Point mutations in a nanobody against acylphosphatase

The target was acylphosphatase, with the sequence: MIHKEILVKGKVQGVYFRATAKSVADKMGIRGAVKNTPDGHVWIAAEGPEGVLEEFIDWCRYGPSGAEVSHLEVTEGPLRHYPDFDILRK

The starting nanobody, numbered sequentially along the chain rather than by an antibody scheme, was: DVQLVESGGGLVQPGGSLRLSCVASGFTFSIYLMGWVRQAPGKGLEWVSEILRRGFKFYADSVKGRFAISRDNAKNTLYLQMNRLKPEDTAVYYCARGEVFLGRIEYAGQGTQVTVSS

Folding the sequences together gives this model.
Amino acid sequence: MIHKEILVKGKVQGVYFRATAKSVADKMGIRGAVKNTPDGHVWIAAEGPEGVLEEFIDWCRYGPSGAEVSHLEVTEGPLRHYPDFDILRK
Amino acid sequence: DVQLVESGGGLVQPGGSLRLSCVASGFTFSIYLMGWVRQAPGKGLEWVSEILRRGFKFYADSVKGRFAISRDNAKNTLYLQMNRLKPEDTAVYYCARGEVFLGRIEYAGQGTQVTVSS
């Protein structure tokens, strides 16, 4: 189990990114959270086995239909032990 | 000219197995999510399975443990191994490109018929 923070930049808000990310994460058994940032990005915390997270990060690089991901920043951090994968308001 | 061509369907007895193939052309196969959907007689489309770019796999609850999706990116080919087939698996099976588990099908093939009957 590892923890990644993913900052998704590009045309990524208003394209169902958060809802789609939750659906993908739930199917993959990934725990964490997703939200839109005030500066126009999508922020994701994701926890799971390393191989599973590599696949999820690869999904984030392309995003849902309608998204145009220009850049992905991925950092590692300590486990936060999220109980599920949630869309945050803030 | 995106093309998806399914094959491998047929008539099989309950408990039997079939392997479906789908050959893709006209796009870079390796960078797309691919999935299988099916349509039983008189029914709507039902999502069956999805495989992600790096090989992570999803299954509908009705087929989990019996079906195995795979892909060979070098051959532009998607597979569905179907084991322990049941009469309720009878359907036309379609290979599809897109986020198929969300109902977002960009392209689909013509389908291959699978009939499970004693």

All structures and effects on binding here were computed, not measured, with each outcome resting on how a structure prediction model judged the interface.

Trial 1 swapped in G55N, which was predicted to leave the nanobody about as good a binder as before. Binder G55 had made a backbone hydrogen bond to target E55, and asparagine kept it, as one might expect of a bond that needs no side chain. The new amide found no partner, although binder R53 picked up a contact with target W59. The starting design remained the incumbent.

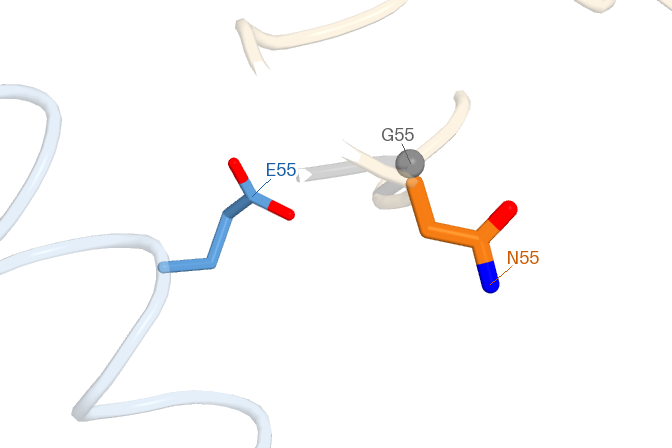
G55N beside target E55, with the old side chain in gray, the new one in orange and the target in blue. The close-ups each come from a single predicted structure, whose polar contacts are dashed; the text follows the consensus of the predictions, so the two can differ.

For R53L, in trial 2, the model expected binding to rise. The binder's arginine had lain against D58 and Y62 on a target helix, forming a salt bridge with D58. Leucine gave up that bridge, kept both packing contacts and added a backbone hydrogen bond to target E55. Elsewhere, binder E99 reached target T20 and binder E106 reached target S65. A compact hydrophobic group beside the tyrosine ring may have been worth more than the charge pair. R53L was carried forward.

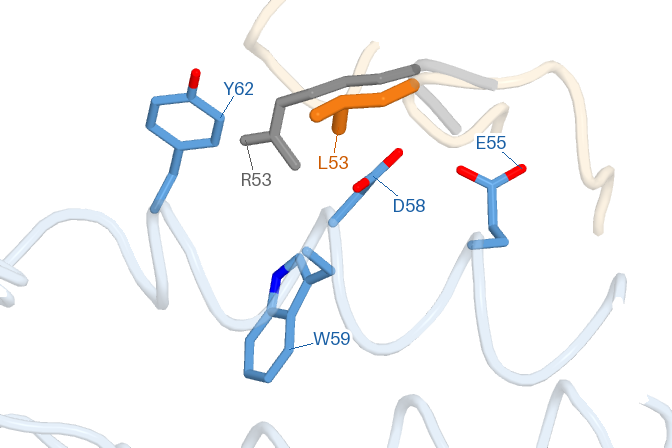
R53L with target E55, D58, W59 and Y62.

Against the incumbent, the Y32H/F101W variant of trial 3 won on predicted affinity. Binder position 32 had no consistent contact with the target as either residue. Binder F101 had rested on S23, V24 and K27 of the other target helix at the site; tryptophan kept the first two and added a hydrogen bond to S23, something an indole NH can offer and a phenyl ring cannot. Binder F56 also traded target V52 for K27. The contacts pointed toward position 101, but this trial could not separate the two mutations. Both were kept.

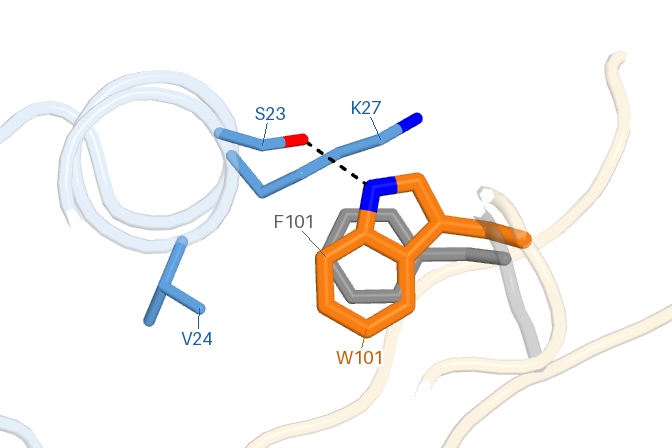
F101W with target S23, V24 and K27.

In trial 4, W101Y yielded a binder modelled to grip the target far less firmly than the incumbent. Tryptophan had covered target S23 and V24 and hydrogen-bonded to S23, whereas the tyrosine variant could not be placed on the target with confidence. Tyrosine is also aromatic and can donate a hydrogen bond, so the shape of the ring or the location of the donor probably mattered. W101 stayed.

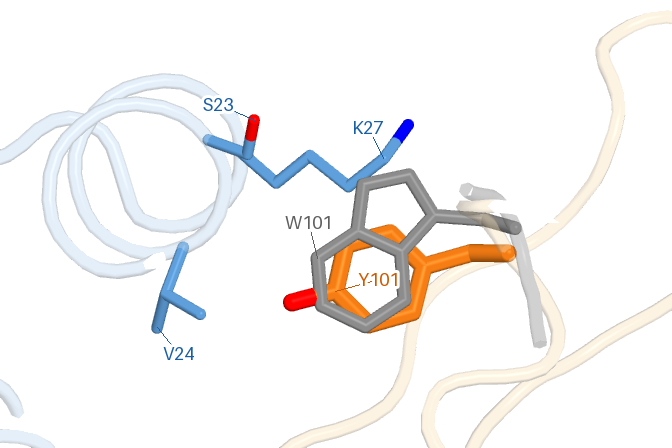
W101Y with target S23, V24 and K27.

With I31N, in trial 5, the binder was expected to bind about as tightly as before. Binder I31 had leaned on target Y62. Asparagine kept that contact and added a hydrogen bond to the same residue, while binder L102 gained a contact with target T20. An exposed hydrogen bond often just replaces one to water, which could explain the lack of a net gain. The incumbent kept I31.

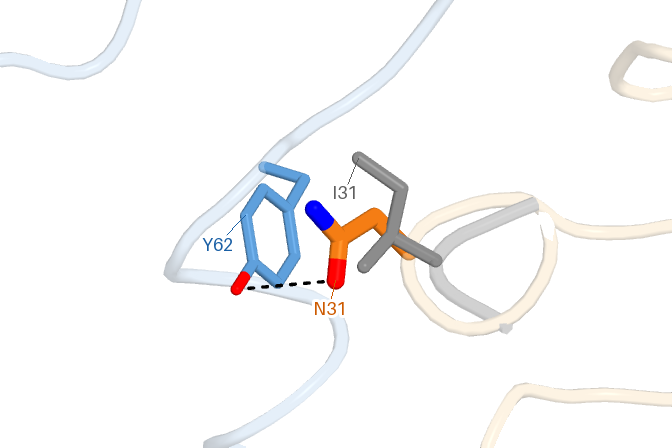
I31N beside target Y62.

In the W101Q variant of trial 6, predicted recognition of the target was much poorer. No reliable binding arrangement emerged to replace the one in which tryptophan sat on target S23 and V24. Glutamine has an NH donor but no broad, flat surface, which suggested that a donor alone was not enough here. The mutation was dropped.

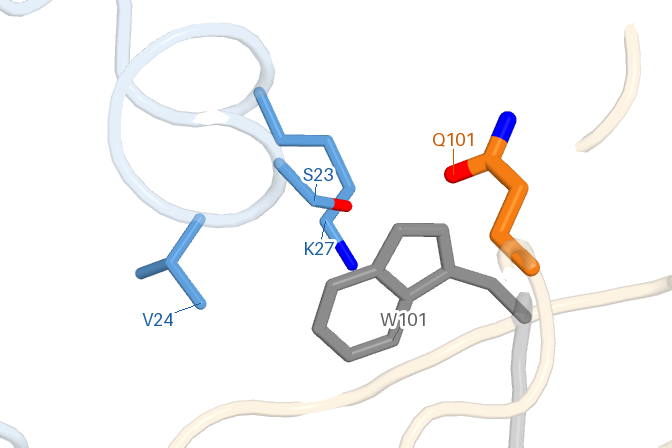
W101Q with target S23, V24 and K27.

Swapping in F56Y, in trial 7, left the nanobody a weaker binder in the prediction. Binder F56 had touched target K27, M28 and E55, spanning both helices, with a backbone hydrogen bond to E55. Tyrosine retained all of this except K27, and binder F58 gained a contact with target M28. The added hydroxyl may have been awkward to accommodate by the methionine and the aliphatic stem of the lysine. F56 was retained.

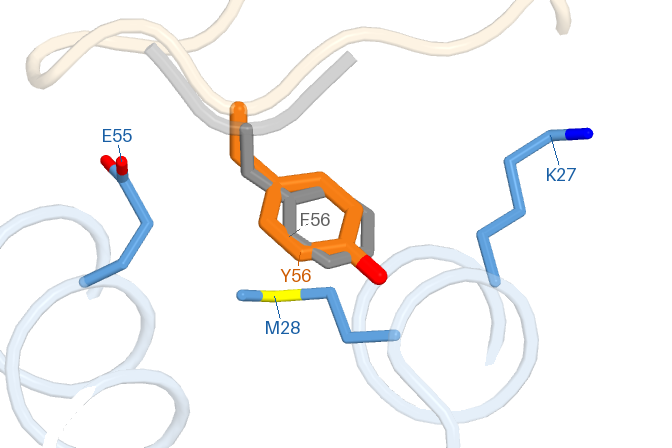
F56Y with target K27, M28 and E55.

For W101S, in trial 8, the model expected binding to fall sharply. It found no convincing placement for the variant, so there were no new contacts to compare. Serine is probably much too short to cover target S23 and V24 as the indole had, whatever hydrogen bonds its hydroxyl might offer. The incumbent was unchanged.

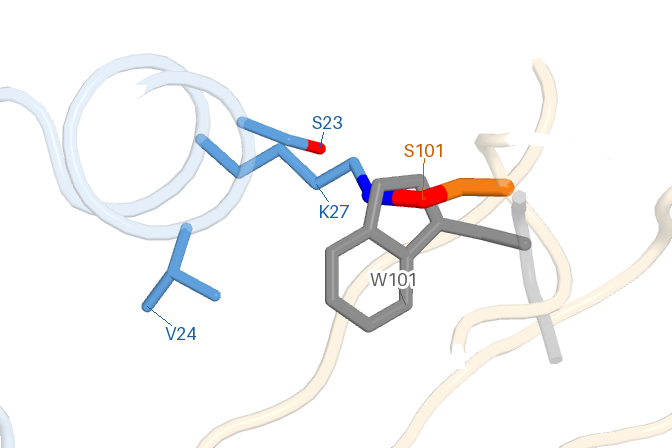
W101S with target S23, V24 and K27.

The E99N variant of trial 9 lost heavily to the incumbent on predicted affinity. Binder E99 had lain against target T20 and the loop residue P64. The shorter, neutral asparagine instead hydrogen-bonded to target W59 and the backbone of target G63. Binder F58 and L102 gained contacts with target M28 and T20, respectively, but binder E106 lost a hydrogen bond to target S65. A looser hold on the P64 and S65 stretch might have contributed, though the contacts did not explain so large a drop. E99 stayed.

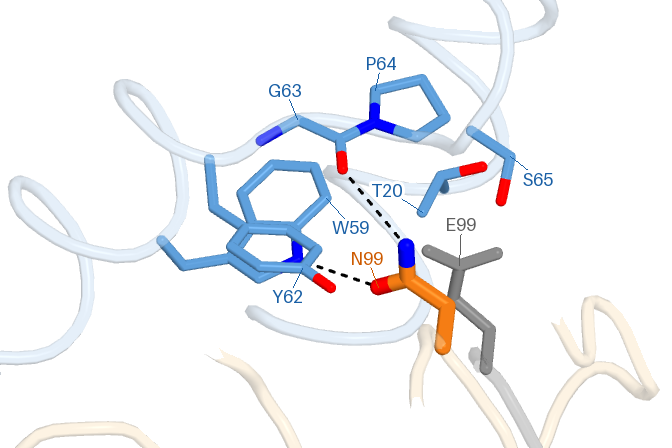
E99N with target T20, W59, Y62, G63, P64 and S65.

L53K, in trial 10, yielded a binder computed to hold the target far less firmly. Leucine had packed against target D58 and Y62 with a backbone hydrogen bond to target E55; with lysine, the model could not settle on a complex. A positive charge next to D58 looks attractive on paper, yet both arginine and lysine fared worse than leucine, suggesting that nonpolar packing counted for more at this spot. L53 was kept.

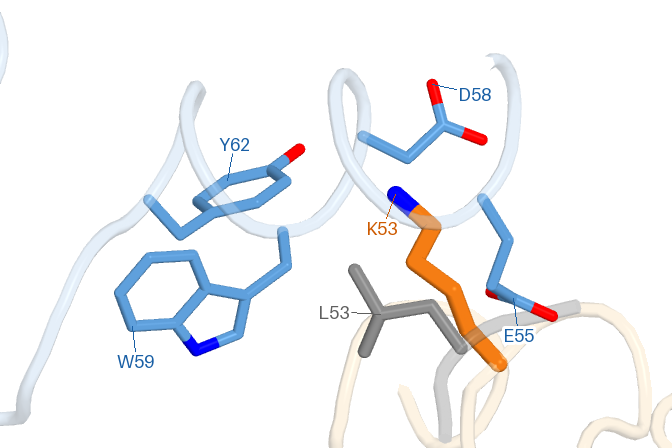
L53K with target E55, D58, W59 and Y62.

With F58K, in trial 11, the nanobody was expected to bind much less tightly. The ring of binder F58 had rested against target K27, and the variant had no trustworthy bound structure. The mutation removed a flat surface for the lysine's stem to lie on and would have put two positive charges close together, either of which could have hurt. It was not carried forward.

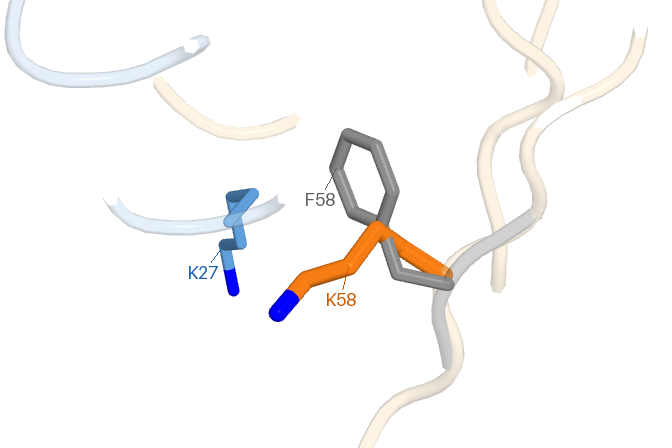
F58K laid onto the earlier design's pose, beside target K27.

In trial 12, the L52D variant recognized the target far more poorly, according to the model. Binder L52 had made contact with target M28 and E55, while the aspartate variant could not be positioned with any certainty. A carboxylate would plausibly suit neither neighbor, being costly to bury against methionine and repelled by glutamate. L52 remained.

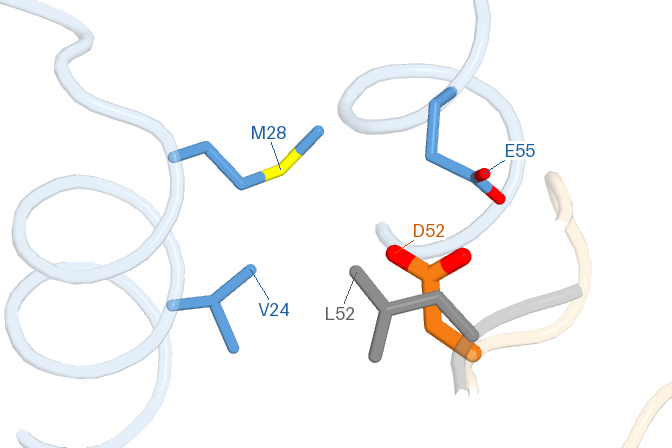
L52D laid onto the earlier design's pose, with target V24, M28 and E55.

Trial 13 swapped in F56V, which was predicted to make the nanobody a much weaker binder. Phenylalanine had reached target K27, M28 and E55, and with valine no dependable pose was found. The short, beta-branched side chain probably could not span the two helices, and it might also have disturbed the backbone that bonded to E55. The incumbent stood.

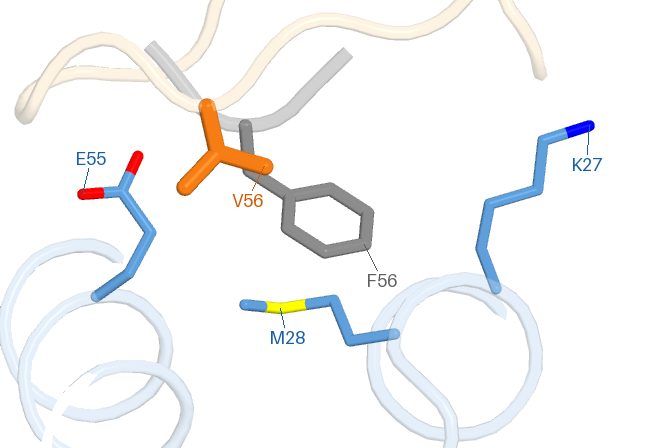
F56V with target K27, M28 and E55.

For G55S, in trial 14, the model expected binding to rise substantially. Serine made the same backbone hydrogen bond to target E55 as glycine had. Binder L102 gained a contact with target T20, while binder L53 lost its backbone bond to target E55, and binder R54 and F56 stopped packing against target E54 and E55, respectively. These changes did not account for the gain. A small side chain may have steadied the loop in a way that the larger asparagine, tried on the starting design, had not. G55S joined the incumbent.

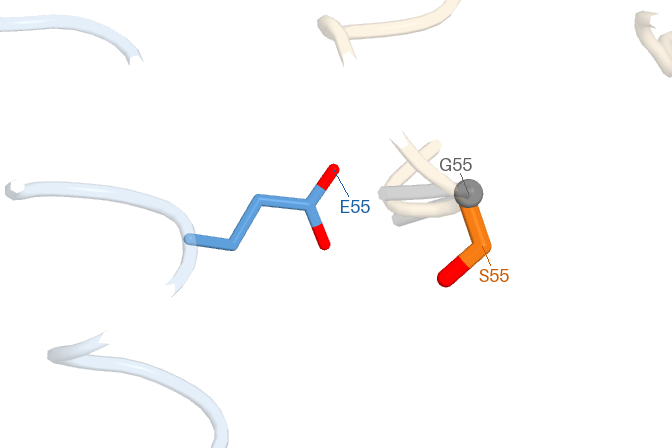
G55S beside target E55.

In trial 15, F56L gave a binder whose predicted grip was far weaker than the new incumbent's. Binder F56 had by then been lying on target K27 and M28. Leucine touched M28 and E55 and kept the backbone bond to E55, but missed K27. Around it, binder L53 regained its backbone bond to target E55, and binder F58 and W101 reached target M28 and K27. Meanwhile, binder R54 and L102 lost their packing on target E55 and T20, and binder E99 lost a hydrogen bond to target S65. Hydrophobicity alone apparently could not replace the phenyl ring, and F56 stayed.

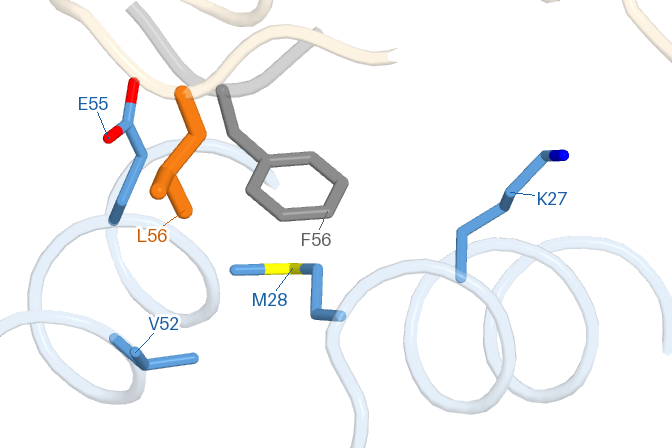
F56L with target K27, M28, V52 and E55.

With L33S/W101F, in trial 16, the binder was expected to bind less tightly. Binder L33 had packed against target W59, which serine only grazed. Phenylalanine at binder position 101 covered target S23, V24 and K27 but lacked the hydrogen bond to S23. Binder F56 and E99 gained contacts with target E55 and T20, and binder R104 lost its contact with target Y16. Either the thinner packing or the missing hydrogen bond could have been responsible, and neither mutation was kept.

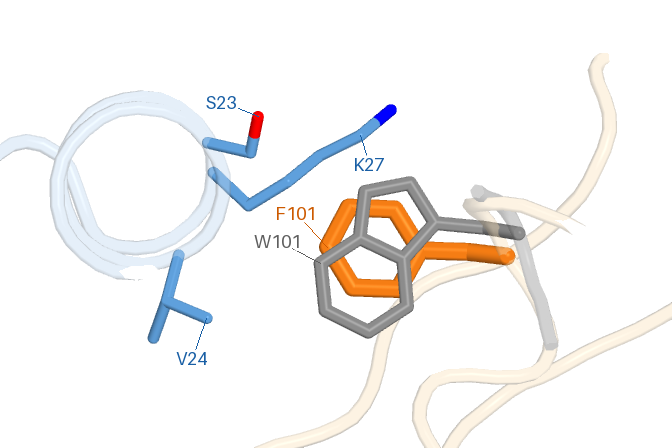
W101F with target S23, V24 and K27.

The best design overall was the one from trial 14, carrying Y32H/R53L/G55S/F101W. It was predicted to bind far better than the start, with a confidently modelled interface, and its sequence was: DVQLVESGGGLVQPGGSLRLSCVASGFTFSIHLMGWVRQAPGKGLEWVSEILLRSFKFYADSVKGRFAISRDNAKNTLYLQMNRLKPEDTAVYYCARGEVWLGRIEYAGQGTQVTVSS

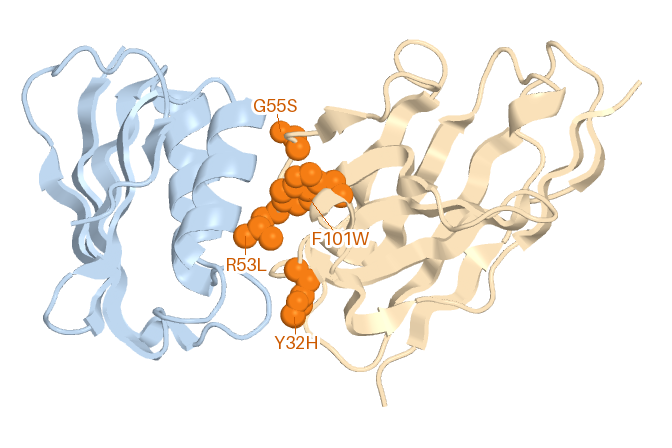
The whole final complex, with the target in pale blue, the binder in pale orange and the side chains that differ from the start as orange spheres.

Taken together, the predictions favored a binder that laid hydrophobic and aromatic side chains across two target helices. Against target S23 and V24, they favored tryptophan at binder position 101, which supplied both a broad ring and a hydrogen bond. Tyrosine, glutamine and serine were far worse there; designs with phenylalanine also trailed, though only in comparisons involving a second mutation. Around target K27 and M28, the preferred binder residues were L52, F56 and F58, with position 56 wanting a plain phenyl ring over tyrosine and especially over leucine or valine.

On the other helix, the favored design set binder L53 against target D58 and Y62 and binder L33 against target W59, while binder position 31 accepted either isoleucine or asparagine beside Y62. Binder residues 54 to 56 held target E55 through backbone hydrogen bonds, with serine the best residue tried at 55, and binder R54 supplied a salt bridge to target D58. Binder E99, much preferred to asparagine, joined E106 on the target loop at P64 and S65. Binder L102 and R104 met target T20, but were never varied.

The changes to avoid, by these predictions, were charges at binder positions 52, 53 and 58, and smaller or more polar replacements for the rings at 56 and 101. An extra hydrogen bond or salt bridge was not in itself a sign of better predicted binding.